A tryptophan sits near the start of a helix in our target, an ArsR-type helix-turn-helix protein from Peptococcaceae, and both chains of the starting antibody Fv lean against it. Every structure and outcome here is a computational prediction, not a measurement.

Target: MEELADIFKALSNPHRLSIFQELLHREGFRVREGHSCCGRHDGRCCVGELGRVVDLAPSTISHHIKELKNAGLINIDKQGSFLYCTVNWDIWQKVVDFFGQ

Starting design: VH: EVKLEESGGGLVQPGGSMKLSCVASGFSFDDFRMNWVRQSPEKGLEWVAEIVYHRGEIVTYYAESVKGRFTISSDKSKRSVYLQMNNLRAEDTGIYFCSLRRYGKLYWGQGTLVTVSS VL: QAVVTQESALTTSPGETVTLTCRSSTGAVTTSNNVNWVQEKPDHLFTGLIGGTSTRMPGVPARFSGSLIGDKAALTITGAQTDDEAIYFCALVGYAGIVFGGGTKLTVL

Predicted complex (target, then binder):
Amino acid sequence: MEELADIFKALSNPHRLSIFQELLHREGFRVREGHSCCGRHDGRCCVGELGRVVDLAPSTISHHIKELKNAGLINIDKQGSFLYCTVNWDIWQKVVDFFGQ
Amino acid sequence: EVKLEESGGGLVQPGGSMKLSCVASGFSFDDFRMNWVRQSPEKGLEWVAEIVYHRGEIVTYYAESVKGRFTISSDKSKRSVYLQMNNLRAEDTGIYFCSLRRYGKLYWGQGTLVTVSS
Amino acid sequence: QAVVTQESALTTSPGETVTLTCRSSTGAVTTSNNVNWVQEKPDHLFTGLIGGTSTRMPGVPARFSGSLIGDKAALTITGAQTDDEAIYFCALVGYAGIVFGGGTKLTVL
Repeated sequence: MEELADIFKALSNPHRLSIFQELLHREGFRVREGHSCCGRHDGRCCVGELGRVVDLAPSTISHHIKELKNAGLINIDKQGSFLYCTVNWDIWQKVVDFFGQ
Repeated sequence: EVKLEESGGGLVQPGGSMKLSCVASGFSFDDFRMNWVRQSPEKGLEWVAEIVYHRGEIVTYYAESVKGRFTISSDKSKRSVYLQMNNLRAEDTGIYFCSLRRYGKLYWGQGTLVTVSS
Repeated sequence: QAVVTQESALTTSPGETVTLTCRSSTGAVTTSNNVNWVQEKPDHLFTGLIGGTSTRMPGVPARFSGSLIGDKAALTITGAQTDDEAIYFCALVGYAGIVFGGGTKLTVL
């Protein structure tokens, strides 16, 4: 129950909720040829791509991504010059199970 | 309930072509991430291709062993995903499965047999 | 390219607990790998068992559980049954693409 409370706290911000919803729908898109982990756009990282979708500055997106990671909702992997943002599906399943009751 | 049904397999000669189909039901097809996976006695399970439809855009990915020969595509109105296989080789022989990737889970169809033989 | 390694075969008895493992050549298996476990029964019948490392697929009996143990993913069958005799594949589901293990043939005697 404490873990769920931390998860809901992380999702209680409308910007973080929008960012996480986009990541849910993308399911960890791979970015080819230097594109960001969030899309197929030219070399921009997941943070930059999300900023365009949710209309936020990159530094603000970076802060929210850190909050989501700290709550366990996402994984961030750096491979070379790329950042890969993916959903932690076990943590997401806890949210699904809570509401499916 | 997710349901995936493959069709289009059969016997084909080396160098030939074949098109596989997968019809999907039991989930929203507004956005989707679908795979072709094949099984052979020599190589076991091998991922072949993936198609991602998200916000009106399509992204495709291919295993190195099939790049340039295989094309994955979709017809959203028919809830279908396709695999066009060209210049087939004996090593492409196997059972081809359509697989859905959704919320961290893999769902499987029944498979369709492709035999590449003289 | 990652190589995913599983035991080639394991034997157990009805009622016993057996654990199958899944190791990656590129490092520790983590939640980032979105491990899936798939059961193959005769005539190429594939059934998803576990997704997202530890989440059971709908309809999968509770005796099947997924976890991370050390650097490996694990599938544990608590109270094996004779109809659990099958081939079990682990799959590391990456950002794009999927890497499968070679499969473990489980015999239940």

HC and LC mark the antibody's heavy and light chains, each numbered sequentially. The baseline is the best design so far.

## Trial 1: HC Gly104

True or false: HC Gly104→Pro strengthens predicted binding.

Result: False; it gets much weaker. This CDR-H3 glycine only grazes target Glu27 and Trp89, yet with proline the antibody cannot be placed reliably. Proline restricts the backbone and removes its NH, so the loop may need glycine's flexibility or small size.

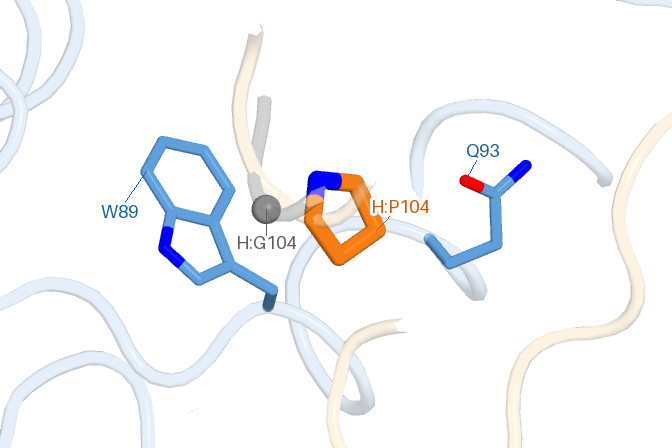
HC Gly104→Pro near target Trp89 and Gln93, with the old side chain gray, the new one orange and target residues blue. The close-ups each come from a single predicted structure, whose polar contacts are dashed; the discussion ignores those that don't recur across predictions.

## Trial 2: LC Asn34

Is predicted binding worse or better with LC Asn34→Gln?

Result: Worse. The CDR-L1 asparagine rests against target Trp89, while the glutamine variant finds no dependable binding position. The same amide on a longer arm may not fit beside the ring.

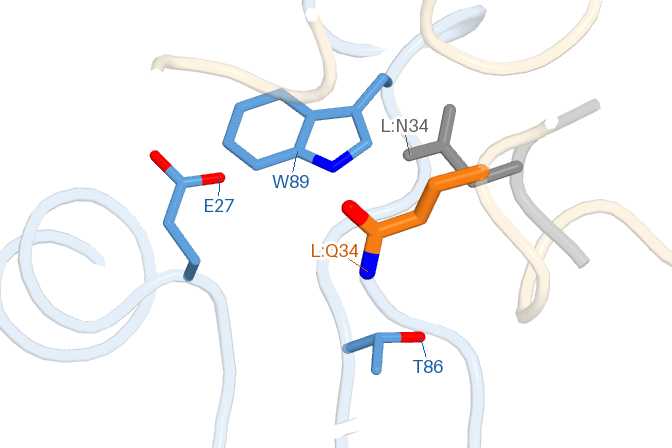
LC Asn34→Gln with target Glu27, Thr86 and Trp89.

## Trial 3: HC Val52 and Arg102

Which way does modelled binding move with HC Val52→Leu and HC Arg102→Lys?

Result: Neither way, to speak of. In CDR-H2, neither valine nor leucine keeps a lasting target contact. In CDR-H3, lysine skims target Glu27 just as arginine does. Both substitutions conserve the chemistry, and the starting design remains the baseline.

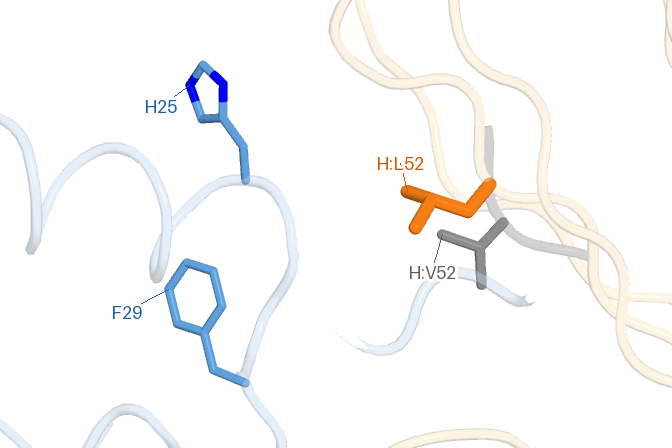
HC Val52→Leu with target His25 and Phe29.

## Trial 4: HC Val52

Does HC Val52→Asp raise, lower or preserve predicted binding?

Result: It raises it. Where valine makes no consistent contact, aspartate hydrogen-bonds to target His25, near the end of a helix. The antibody shifts: HC Arg33 gains a bond to the His25 backbone and HC Arg101 settles against target Glu27, though some packing elsewhere is lost. A carboxylate plausibly gives histidine the polar partner that valine and leucine cannot. This becomes the baseline.

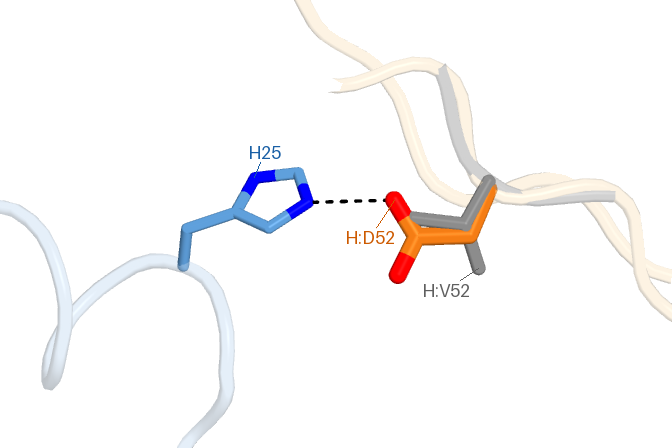
HC Val52→Asp with target His25.

## Trial 5: HC Gly104

Is HC Gly104→Thr expected to make the antibody stickier?

Result: No, far less sticky. In the current baseline, the glycine backbone hydrogen-bonds to target Glu27; with threonine, no credible complex emerges. Threonine keeps the NH that proline lacks, so their shared problem is probably bulk or restricted backbone shape.

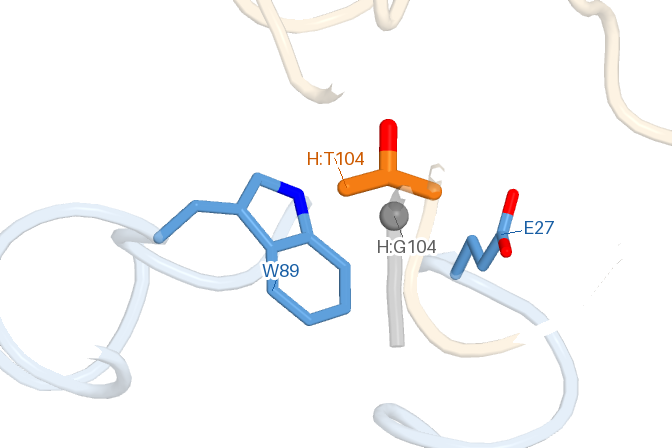
HC Gly104→Thr with target Glu27 and Trp89.

## Trial 6: HC Arg33 and Tyr103

True or false: relative to the baseline, HC Arg33→Tyr with HC Tyr103→Leu favors predicted binding.

Result: False; the pair strongly disfavors it. Arginine in CDR-H1 bonds to the backbone of target His25 and Arg26, and tyrosine keeps only the His25 bond. Position 103 trades packing against target Leu24 for contacts with Glu27 and Trp89.

The antibody moves and gains a salt bridge to target Arg30, but HC Asp52 loses its His25 bond and HC Arg101 its Glu27 salt bridge. That disruption may explain the drop, though neither substitution can be singled out.

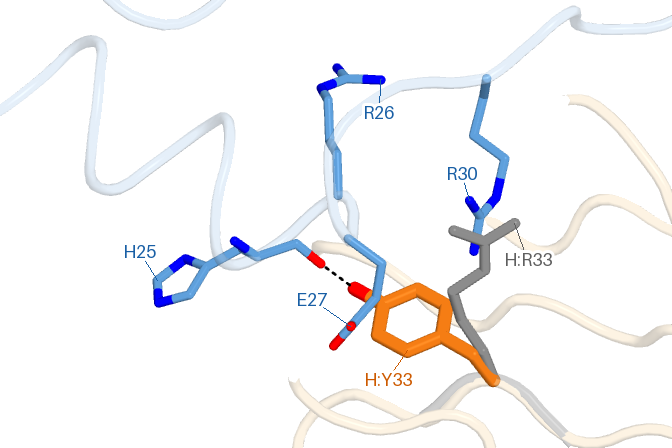
HC Arg33→Tyr with target His25, Arg26, Glu27 and Arg30.

## Trial 7: HC His54 and Lys105

Is modelled binding worse or better with HC His54→Asn and HC Lys105→Thr?

Result: Much worse. The histidine hydrogen-bonds to target Glu22 and lies against His25, while the lysine bonds to target Gln93. The variant cannot be positioned with any certainty. Shorter side chains may fall short of these partners, but either substitution could be responsible.

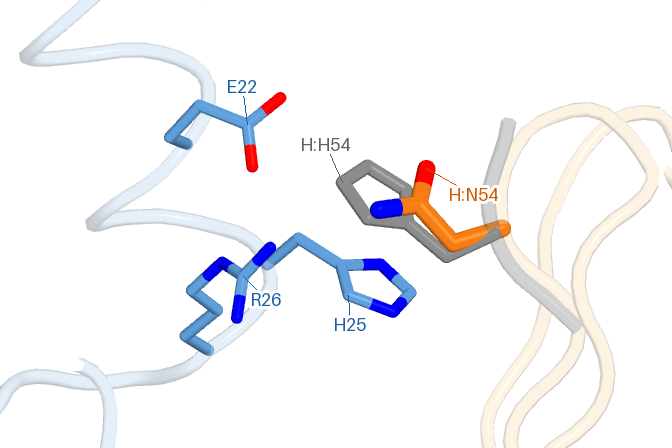
HC His54→Asn with target Glu22, His25 and Arg26.

## Trial 8: HC Val59 and LC Ala96

In which direction do HC Val59→Glu and LC Ala96→Ile move predicted binding?

Result: It stays about level. Valine only brushes target His41, whereas glutamate forms a salt bridge with target Arg40. In CDR-L3, isoleucine reaches target Gly43, where alanine has no regular partner. These extra contacts bring no clear gain, perhaps because they are peripheral, and the baseline stands.

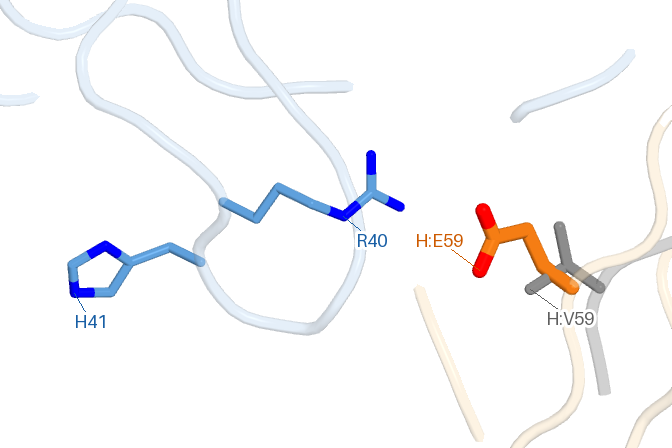
HC Val59→Glu with target Arg40 and His41.

## Trial 9: HC Tyr53

Does HC Tyr53→Met raise, lower or preserve computed binding?

Result: It preserves it. Both side chains make only glancing contact with target His25, suggesting that the ring contributes little. The baseline keeps tyrosine.

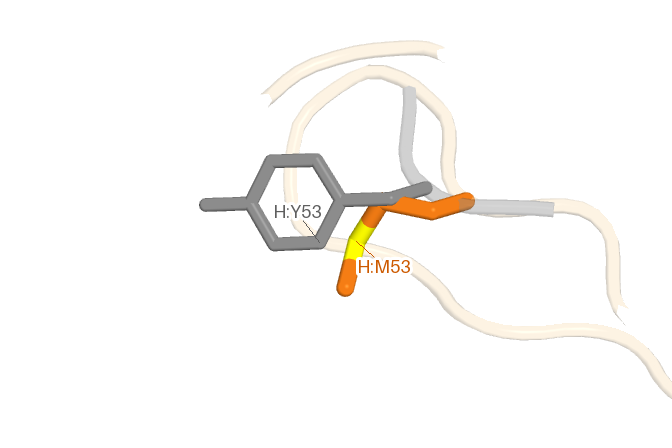
Close-up of HC Tyr53→Met, with no target residue near enough to draw.

## Trial 10: LC Val29 and Thr31

Are LC Val29→Ile and LC Thr31→Asn together expected to make the antibody stickier?

Result: Yes, likely stickier. Position 29 stays out of regular contact. At 31, threonine merely grazes target Asn75 and Thr86, but asparagine hydrogen-bonds to Asn75, Asn88 and Asp90 and pairs backbone to backbone with Trp89. Neighboring LC Ser32 gains bonds to target Asn75 and Thr86, while HC Gly104 and LC Ser54 lose theirs to Glu27 and Asp90.

An amide both donates and accepts hydrogen bonds, which should suit this polar strand-to-helix junction, though this trial cannot separate the substitutions. Both enter the baseline.

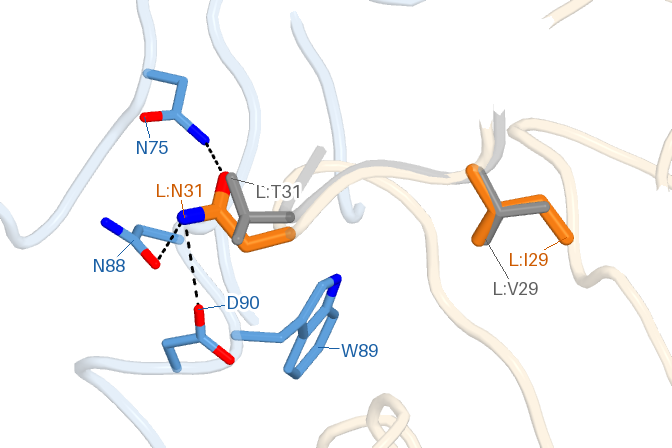
LC Thr31→Asn and LC Val29→Ile with target Asn75, Asn88, Trp89 and Asp90.

## Trial 11: HC Asp52

True or false: relative to the baseline, HC Asp52→Leu favors modelled binding.

Result: False; it falls sharply. Leucine cannot replace aspartate's hydrogen bond and hardly meets target His25. The antibody shifts, HC Arg33 loses its His25 bond, and even LC Asn31 lets go of target Asn75 and Asn88. Aspartate seems to help position both chains.

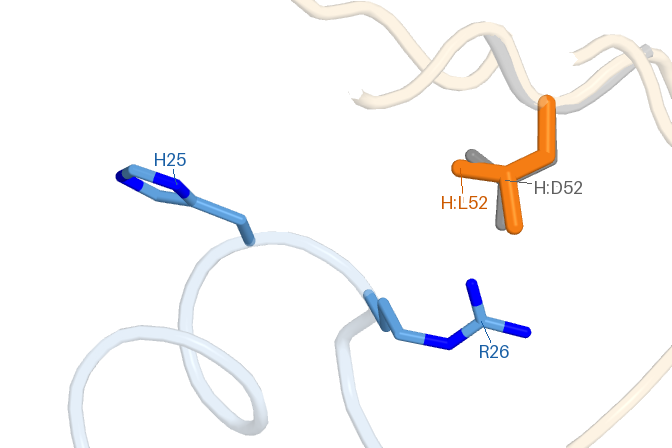
HC Asp52→Leu with target His25 and Arg26.

## Trial 12: HC Arg33

Is predicted binding worse or better with HC Arg33→Leu?

Result: Worse. Leucine loses arginine's bonds to the backbone of target His25 and Arg26. HC Asp52 gains a salt bridge to Arg26 as the antibody moves, but much of the LC Asn31 network dissolves. Arginine's long, hydrogen-donating side chain appears to suit this helix end better than leucine or tyrosine.

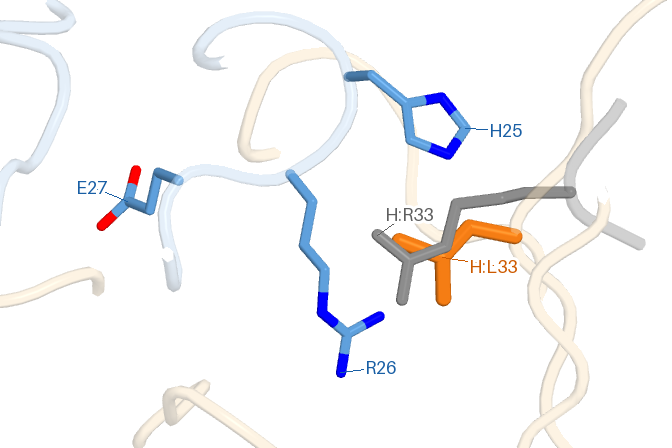
HC Arg33→Leu with target His25, Arg26 and Glu27.

## Trial 13: LC Asn31

Which way does computed binding move with LC Asn31→Thr?

Result: Downward. Asparagine's network shrinks to a backbone bond with target Asn75. LC Ser32 loses its bonds and LC Asn34 leaves target Trp89, although older contacts with Glu27, Asp90 and Gln93 return. Since LC Ile29 is still present, this isolates the value of asparagine.

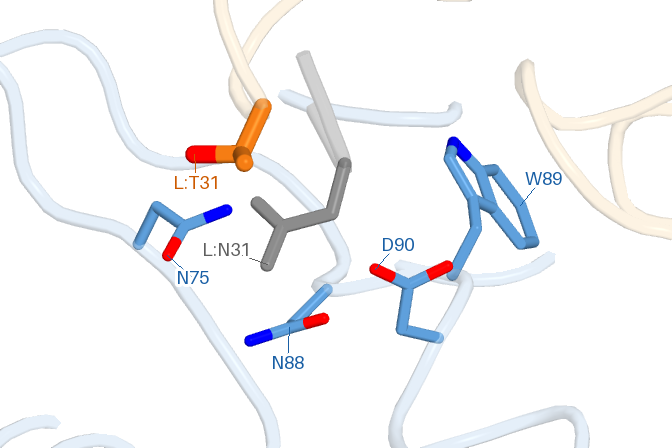
LC Asn31→Thr with target Asn75, Asn88, Trp89 and Asp90.

## Trial 14: HC Arg101 and LC Asn31

Do HC Arg101→Lys and LC Asn31→Trp raise, lower or preserve predicted binding?

Result: They lower it. Lysine still lies against target Glu27 but lacks arginine's salt bridge. Tryptophan only skims target Asn75, Thr86 and Asp90, and the antibody shifts. As with threonine, losing asparagine's network is a plausible cause, though lysine may contribute.

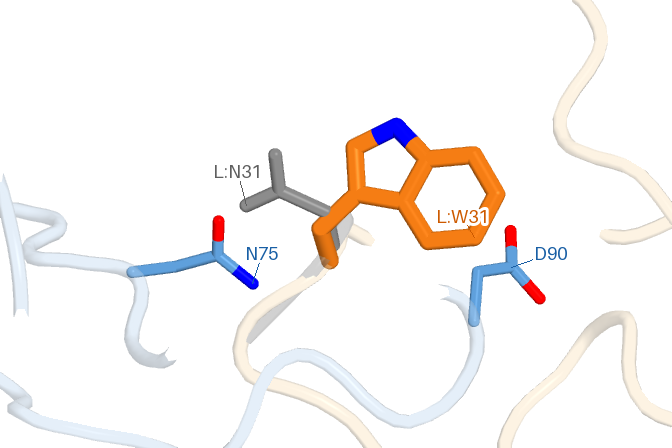
LC Asn31→Trp with target Asn75 and Asp90.

## Trial 15: HC Asp31 and Tyr53

Are HC Asp31→Trp and HC Tyr53→Phe expected to make the antibody stickier?

Result: No, likely less sticky. In CDR-H1, tryptophan presses against target His25, which aspartate scarcely reaches. Phenylalanine, like tyrosine, stays marginal. The contacts do not explain the decline.

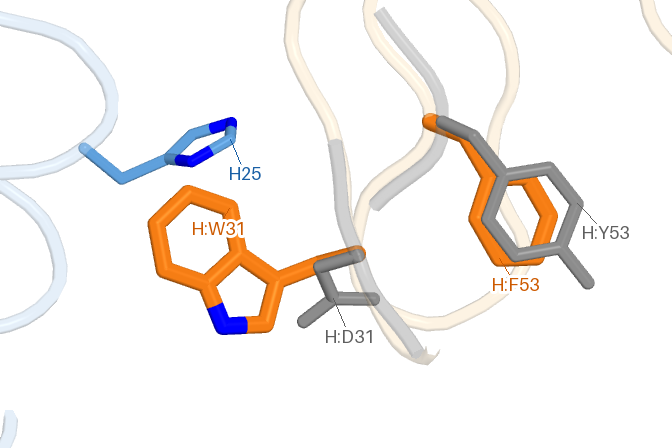
HC Asp31→Trp and HC Tyr53→Phe with target His25.

## What this target wants

The best design comes from trial 10 and carries HC Val52→Asp, LC Val29→Ile and LC Thr31→Asn. It is predicted to bind far better than the start, with moderate confidence in the modelled interface.

Final design: VH: EVKLEESGGGLVQPGGSMKLSCVASGFSFDDFRMNWVRQSPEKGLEWVAEIDYHRGEIVTYYAESVKGRFTISSDKSKRSVYLQMNNLRAEDTGIYFCSLRRYGKLYWGQGTLVTVSS VL: QAVVTQESALTTSPGETVTLTCRSSTGAITNSNNVNWVQEKPDHLFTGLIGGTSTRMPGVPARFSGSLIGDKAALTITGAQTDDEAIYFCALVGYAGIVFGGGTKLTVL

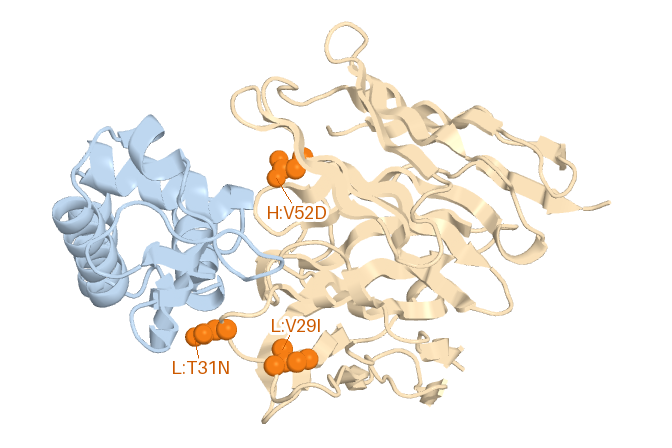
The final complex, with the target pale blue, the antibody pale orange and the substituted side chains as orange spheres.

The predictions favor well-placed polar side chains at two patches. Around target His25, they favor a carboxylate at HC 52 and arginine at HC 33 to bond the backbone. HC His54 and Arg55 engage target Glu22, and HC Arg101 pairs with Glu27, though none of these was tested alone. Around target Asn75, Asn88, Trp89 and Asp90, they favor asparagine at LC 31, supported by LC Ser32, and the short amide of LC Asn34 beside the tryptophan.

They disfavor replacing HC Gly104, lengthening LC Asn34, and putting hydrophobic side chains at HC 33, HC 52 or LC 31. HC 53 tolerates methionine, and extra contacts from HC 59 and LC 96 together offer no clear predicted benefit.